The target is a VOC domain-containing protein from Pseudonocardiaceae, and the sequence shown may be a single domain of it. Its binding site consists of a helix, a short strand and the adjoining loops. The binder is a helical miniprotein of 91 residues. All structures are computed, and every gain or loss described here is likewise an estimate rather than a measurement.

Target sequence: MTVASRPLKVNGVMLDCRDPLELARFYSALLGWPTIEGGADDEWVTLHDPAGGPSVCFQRSPNYEPPTWPNPERQQMLHLDIDVDDLVSGHEHALRVGARPLEIRKLEPGSGFNVYADPAGHPFCLVAG

Starting binder sequence: GEPLSEELIRRYFRIYADYILEQGDDELKELARRLVAAYEAGDEEEAEEVREYLAPYLGLKFDDEEEEAAYAERFFELLAKFLKEKLEAQQ

Co-folded model of the target and the binder:
């Protein structure tokens, strides 16, 4: 690869919210990612991927309003797909750490996905298979 | 689809009862109490109304078709049983 053709790297994805540290703690527990950079008064908090991939970041937005998915009034722009080994245990884990179920498509073992909201209302999927 | 095994059914209903009563907001907890009360009283109209409001809170969607209505009724009847047991244990 020449200097002129070096691929760029995605540093992370940014989630708007009213409380970045609260949301970062949710994803830390959900993903098992222990390293949060930033504190309660920061406008920007980063959750670091222990494998060195893109971070998940959280930005304070004073007038933040959550998406209304599946209602189209306020559409999501994008969402996270999070791999789990098993949808049943993933469902238990998500609810225990504070996710809200939005669309539960599969309540049994096997491949599929279910949709949840984080505490800021962003939809995300747990995906098996 | 395929009916869930009895073991998975009990696991799922315990998960939902725990979610509702330990982590739910006040509205969700009130819907749970209304559901239990409706089934205890045999109040079919109230039970149907509560099921319509409660299902979205759990991420569950039942079609308007009569077959889905029967499945929904059975689902919430079992949920009401697990909710009642948990509410009684919290005394």
């Amino acid at each position: 690869m020449t200097v002129a053709s070096r691929p760029l790297k995605v540093n992370g994805v940014m989630l708007d919210c009213r409380d970045p540290l609260e949301l970062a703690r949710f994803y830390s527990a959900l993903l098992g990612w222990p390293t949060i950079e930033g504190g309660a008064d920061d406008e920007w908090v980063t959750l670091h991927d222990p494998a060195g991939g893109p971070s998940v970041c959280f930005q304070r937005s004073p007038n933040y309003e959550p998406p209304t998915w599946p209602n189209p009034e306020r559409q999501q722009m994008l969402h996270l797909d999070i791999d789990v080994d098993d949808l049943v245990s993933g469902h238990e884990h998500a609810l225990r750490v504070g996710a809200r179920p939005l669309e539960i498509r599969k309540l049994e073992p096997g491949s599929g996905f279910n949709v949840y909201a984080d505490p800021a209302g962003h939809p995300f999927c747990l995906v098996a298979g | 689809g395929e009916p869930l095994s009895e073991e998975l059914i009990r696991r799922y209903f315990r998960i939902y009862a725990d979610y509702i009563l330990e982590q739910g907001d006040d509205e969700l907890k009130e819907l749970a109490r209304r559901l239990v009360a409706a089934y205890e009283a045999g109040d079919e109209e109230e039970a149907e109304e509560v099921r319509e409001y409660l299902a979205p809170y759990l991420g569950l969607k039942f079609d308007d078709e009569e077959e889905e209505a029967a499945y929904a009724e059975r689902f919430f009847e079992l949920l009401a049983k697990f909710l009642k047991e948990k509410l009684e244990a919290q005394q």

In the starting model, the binder's first helix lays Arg11, Tyr12, Ile15 and Tyr19 against the target, while Gly59 and Leu60 in a binder loop meet the target's Ile104. Each candidate carries substitutions in the template, meaning the best binder so far, and is compared with it.

The first candidate combines R11I and Y19K in the first helix. Arg11 rests on the target's Val88 and forms a salt bridge with its Glu92, while Tyr19 covers target residues Leu95 and Pro101. Predicted affinity decreases, and no reliable pose emerges. Isoleucine cannot form the salt bridge and lysine puts a charge on a nonpolar patch, so either could be responsible.

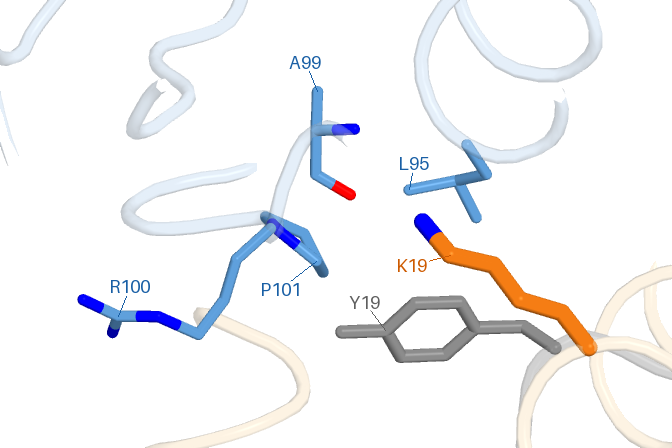
Y19K overlaid on the template's pose near target Leu95 and Pro101, with the old side chain gray, the new one orange and target residues blue. Dashes in these pictures mark polar contacts in a single prediction; the text follows the consensus of the predictions, so the two can differ.

E2W alters a loop residue near the binder's N-terminus that has no stable contact with the target. The substitution is expected to hurt, and the binder's placement becomes uncertain. The contacts do not explain this result.

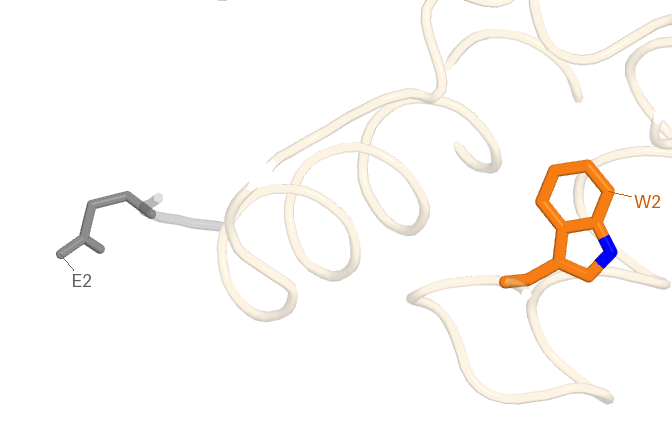
E2W overlaid on the template's pose, with no target residue close enough to draw.

Y16M and L60S come next. Tyr16, in the first helix, grazes the target's His91 and Ile104, and Leu60 leans on the same isoleucine from its loop. The pair is disfavored by the calculation and yields no dependable complex. Serine would give up a hydrophobic contact and methionine an aromatic ring, but their effects cannot be separated.

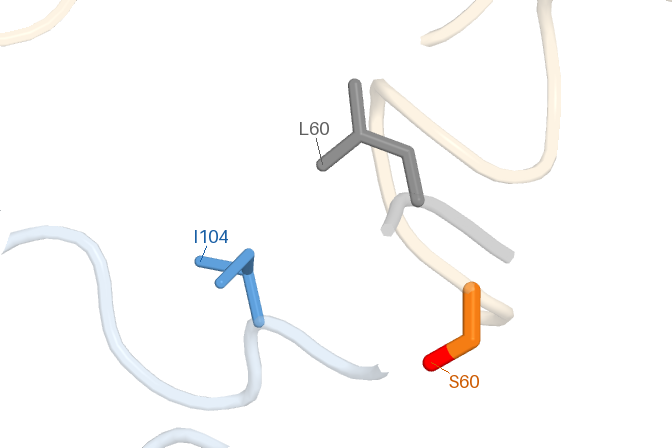
L60S overlaid on the template's pose beside target Ile104.

Y12F and I15Y change neighboring turns of the first helix, where Tyr12 lies against the target's Val88 and Leu107, and Ile15 against its Glu92. This candidate is predicted to bind more weakly, with no settled pose. Loss of the hydroxyl at position 12 or crowding by the ring at position 15 may be the cause.

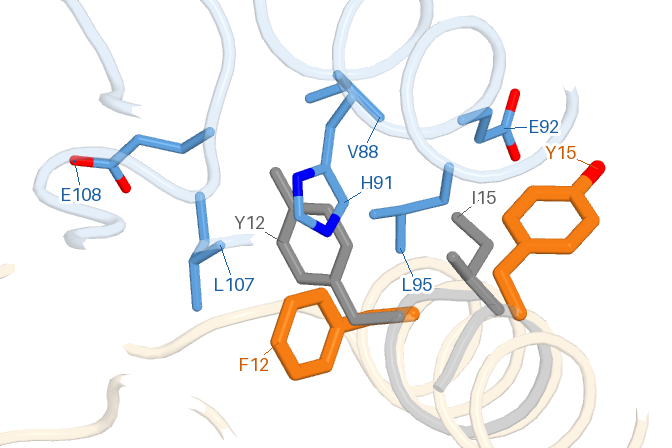
Y12F and I15Y overlaid on the template's pose near target Val88, Glu92 and Leu107.

L4D is paired with Y57W. Leu4, in the binder's opening loop, brushes the target's Leu107 and Glu108, and Tyr57, in the third helix, lightly meets its Pro101. Together they are predicted to be harmful, leaving the binding mode unresolved. Aspartate might be repelled by the target's Glu108, or tryptophan might fit poorly.

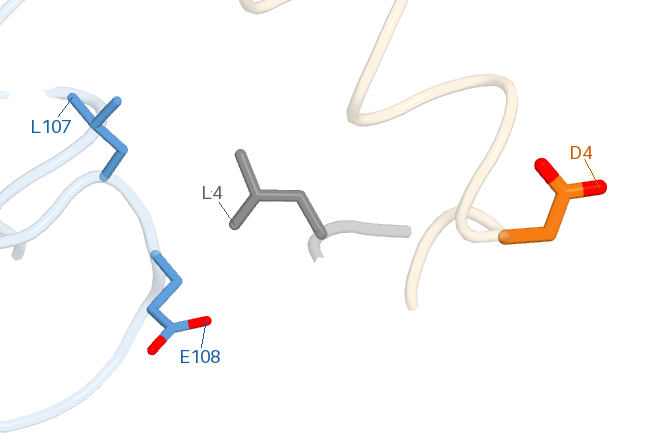
L4D overlaid on the template's pose near target Leu107 and Glu108.

L58R replaces a third-helix leucine in marginal contact with the target's Pro101 and Ile104. Predicted affinity falls, and the complex cannot be modelled with confidence. A long, charged side chain probably suits these nonpolar surroundings poorly, although the leucine may also support the binder's own fold.

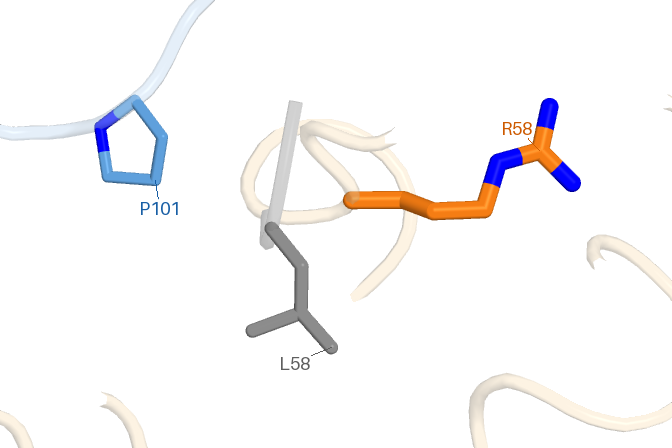
L58R beside target Pro101.

Y12R and I15A return to the tyrosine that meets the target's Val88 and Leu107 and the isoleucine that meets its Glu92. The candidate is predicted to bind more tightly and becomes the template. Arg12 lies along the target's Leu107 and hydrogen-bonds to its backbone, while Ala15 still touches Glu92. Elsewhere, binder Leu8 gains packing with target Pro109, binder Arg11 with target Glu92, and binder Tyr16 with target Leu107. The smaller alanine may let the helix settle closer, but neither substitution can be credited alone.

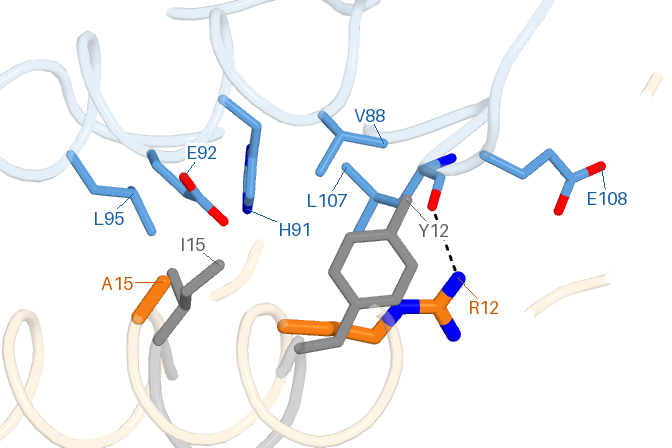
Y12R and I15A near target Val88, Glu92 and Leu107.

E2Y and R11K are made on this new template. Glu2 now skims the target's Pro109, and Arg11 both presses against its Glu92 and pairs with the acid's charge. Predicted affinity decreases sharply, and no trustworthy pose is found. Lysine keeps the charge but lacks arginine's flat, multiply hydrogen-bonding tip. That may matter, though the aromatic ring at position 2 is an equally open explanation.

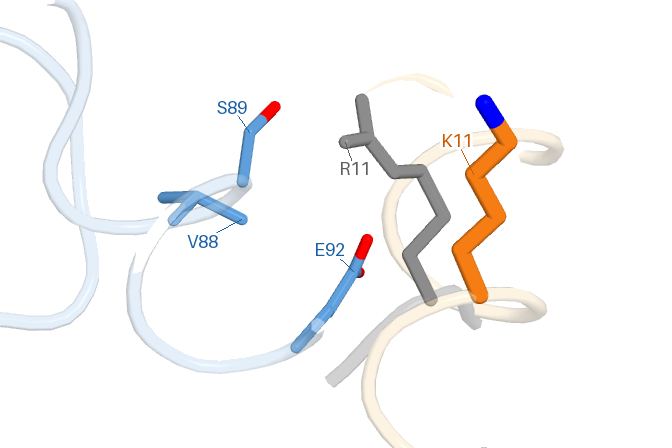
R11K near target Val88, Ser89 and Glu92.

Another candidate joins R12Y with E65P. Arg12 contacts the target's Leu107 and bonds to its backbone, whereas Glu65, in the fourth helix, makes no lasting target contact. The calculation strongly disfavors the combination and gives no clear placement. Proline lacks the amide hydrogen used in helical bonding and could distort the binder, but the pair does not isolate either change.

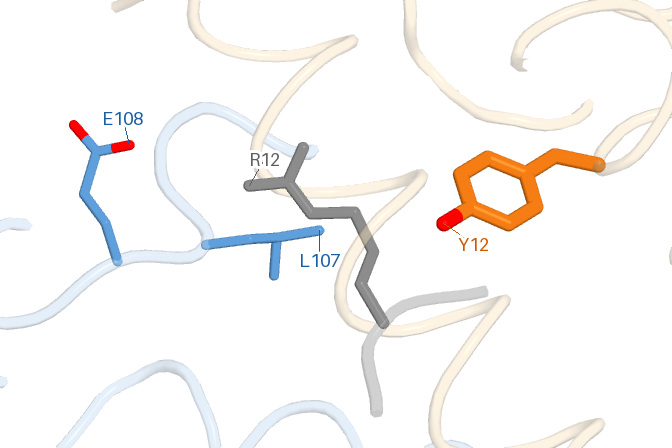
R12Y overlaid on the template's pose near target Leu107 and Glu108.

R11Y and G59Y replace the arginine that pairs with the target's Glu92 and the loop glycine whose backbone hydrogen-bonds to that of the target's Ile104. They are expected to hurt considerably, and the pose is unreliable. Tyrosine cannot supply the salt bridge, and a bulky residue in place of glycine could obstruct the close approach of the two backbones.

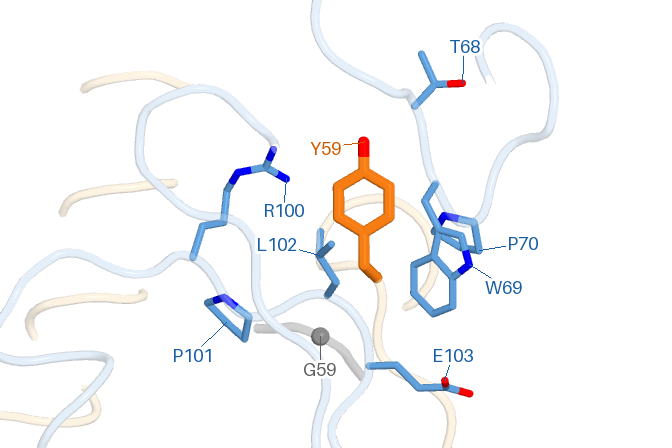
G59Y near target Trp69, Pro101, Leu102 and Glu103.

Y16F removes only the hydroxyl from a binder tyrosine that now nestles against the target's His91, Leu95 and Leu107. The candidate is predicted to bind much more weakly and has no well-defined pose. The hydroxyl therefore seems important, although the modelled contacts show no hydrogen bond to the target that would explain why.

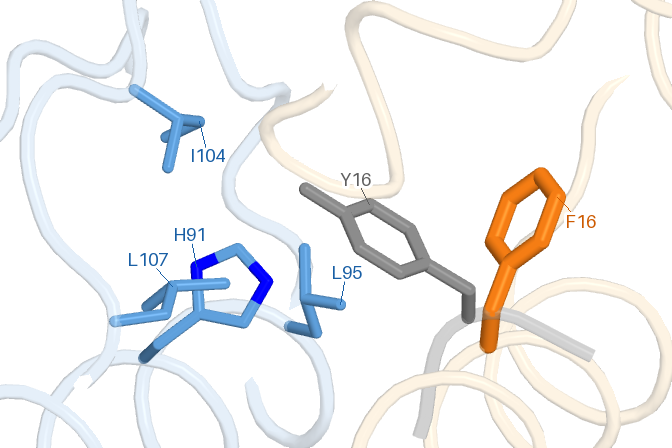
Y16F among target His91, Leu95, Ile104 and Leu107.

R11N shortens and neutralizes the binder's partner for the target's Glu92. Predicted affinity drops steeply. Asn11 hardly reaches the glutamate, and the salt bridge is gone, while binder Leu4 takes over from Leu8 against the target's Pro109. Because this substitution is made alone, it suggests that arginine's reach and charge are valuable here.

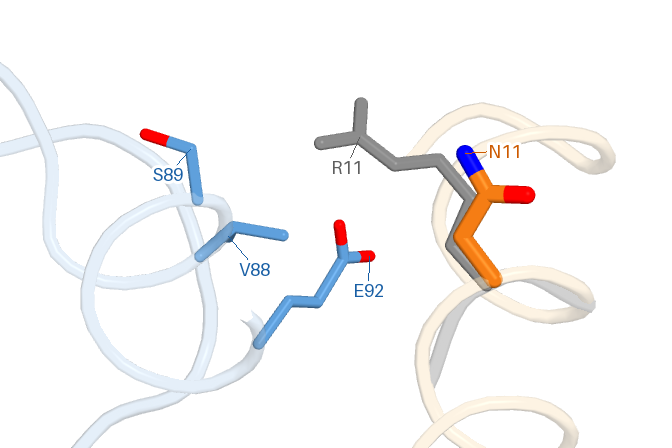
R11N near target Val88, Ser89 and Glu92.

Y16I puts a branched aliphatic residue in place of the ring that contacts the target's His91, Leu95 and Leu107. It is predicted to be very harmful, and the binder finds no convincing position. Taken with the phenylalanine result, this implies that hydrophobicity alone does not reproduce what tyrosine provides.

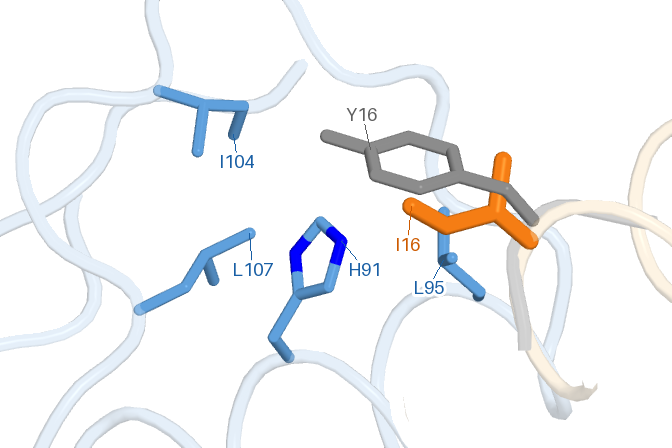
Y16I overlaid on the template's pose among target His91, Leu95, Ile104 and Leu107.

A15M and G59D enlarge two small binder residues, the alanine against the target's Glu92 and the glycine bonded to the backbone of its Ile104. This pair is strongly disfavored by the calculation, with the complex left uncertain. Both positions may be short of room, and aspartate would also bring a negative charge near the target's Glu103.

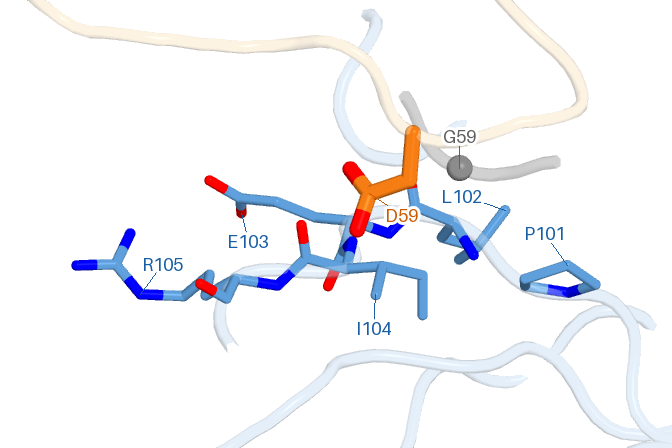
G59D overlaid on the template's pose near target Glu103, Ile104 and Arg105.

E2I and L58V affect peripheral residues, Glu2 just reaching the target's Pro109 and Leu58 just reaching its Pro101 and Ile104. Binding is predicted to be far weaker, and no credible pose results. Such faint contacts do not account for the loss, although valine's lower helix propensity could contribute.

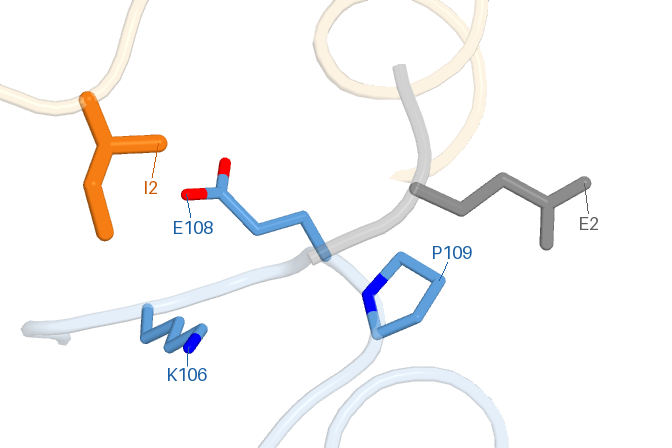
E2I overlaid on the template's pose near target Lys106, Glu108 and Pro109.

Q23H changes a first-helix glutamine that hydrogen-bonds to the backbone of the target's Arg96. Predicted affinity increases greatly, and the candidate becomes the template. His23 keeps that bond and adds packing against the target's Gly98, while binder Tyr16 loses its packing with target Leu107. The flat imidazole ring plausibly suits the end of the target helix because it can bond to exposed backbone while lying over a glycine, which has no side chain in the way.

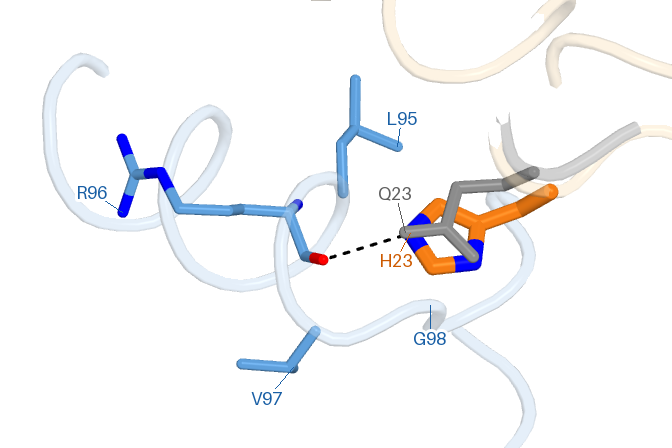
Q23H near target Leu95, Arg96, Val97 and Gly98.

R12Y is then combined with L35A. Arg12 touches the target's Leu107 and bonds to its backbone, and Leu35, in the second helix, has no steady contact with the target. The pair is predicted to be helpful and is carried forward. Tyr12 retains both interactions with Leu107 and also covers the target's Val88 and His91, while Ala35 remains uninvolved. Binder Leu8 and Arg11 gain contact with target Val88, and binder Leu4 with target Leu107. The ring's broader coverage is a plausible reason, though an indirect effect of Ala35 cannot be excluded. The earlier loss with R12Y may thus reflect the accompanying proline or the different template.

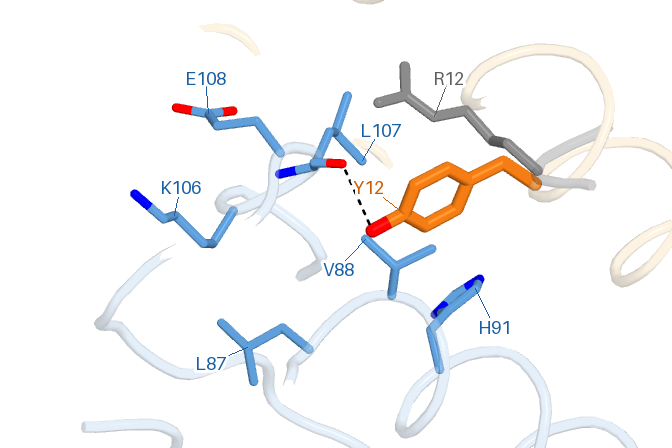
R12Y near target Val88, His91 and Leu107.

This candidate is the best overall. It is predicted to bind far more tightly than the starting design, and its interface is modelled with confidence. It differs from the start by I15A, Q23H and L35A, since position 12 has returned to tyrosine.

Final binder sequence: GEPLSEELIRRYFRAYADYILEHGDDELKELARRAVAAYEAGDEEEAEEVREYLAPYLGLKFDDEEEEAAYAERFFELLAKFLKEKLEAQQ

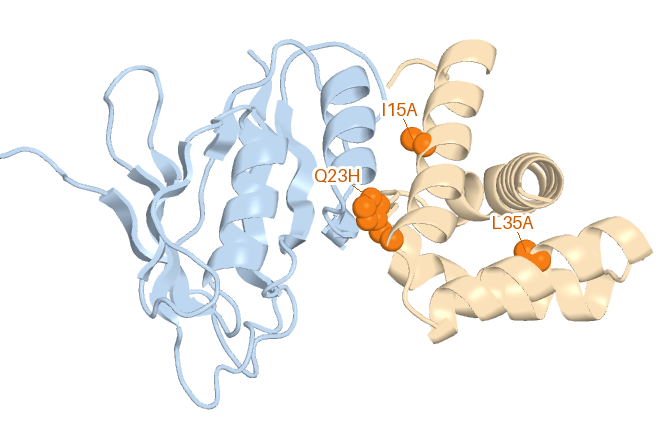
The final complex, with the target pale blue, the binder pale orange and the side chains that differ from the start as orange spheres.

For this target, the predictions favor a binder helix with arginine at position 11 to pair with the target's Glu92, and tyrosines at 16 and 19 over the patch formed by its His91, Leu95 and Pro101. Position 12 accommodates tyrosine or arginine, either of which can bond to the backbone of the target's Leu107, with tyrosine covering more surface. A small residue at 15 appears suitable, although alanine is never tested alone. Histidine at 23, against the target's Arg96 and Gly98, has the clearest support of any favored substitution.

The preferred model also places binder Leu4 and Leu8 against the target's Val88 and its loop from Leu107 to Pro109. In the binder's later loop, Gly59 and Lys61 form backbone hydrogen bonds with the target's Ile104, Leu60 adds hydrophobic packing, and Asp63 forms a salt bridge with the target's Arg105. The calculations argue against shortening and neutralizing Arg11, replacing Tyr16 with a purely hydrophobic residue, or placing arginine at 58 or tryptophan at 2. On weaker evidence from paired substitutions, they also discourage enlarging position 15 or 59, putting a polar residue in place of Leu60, and introducing proline into the fourth helix.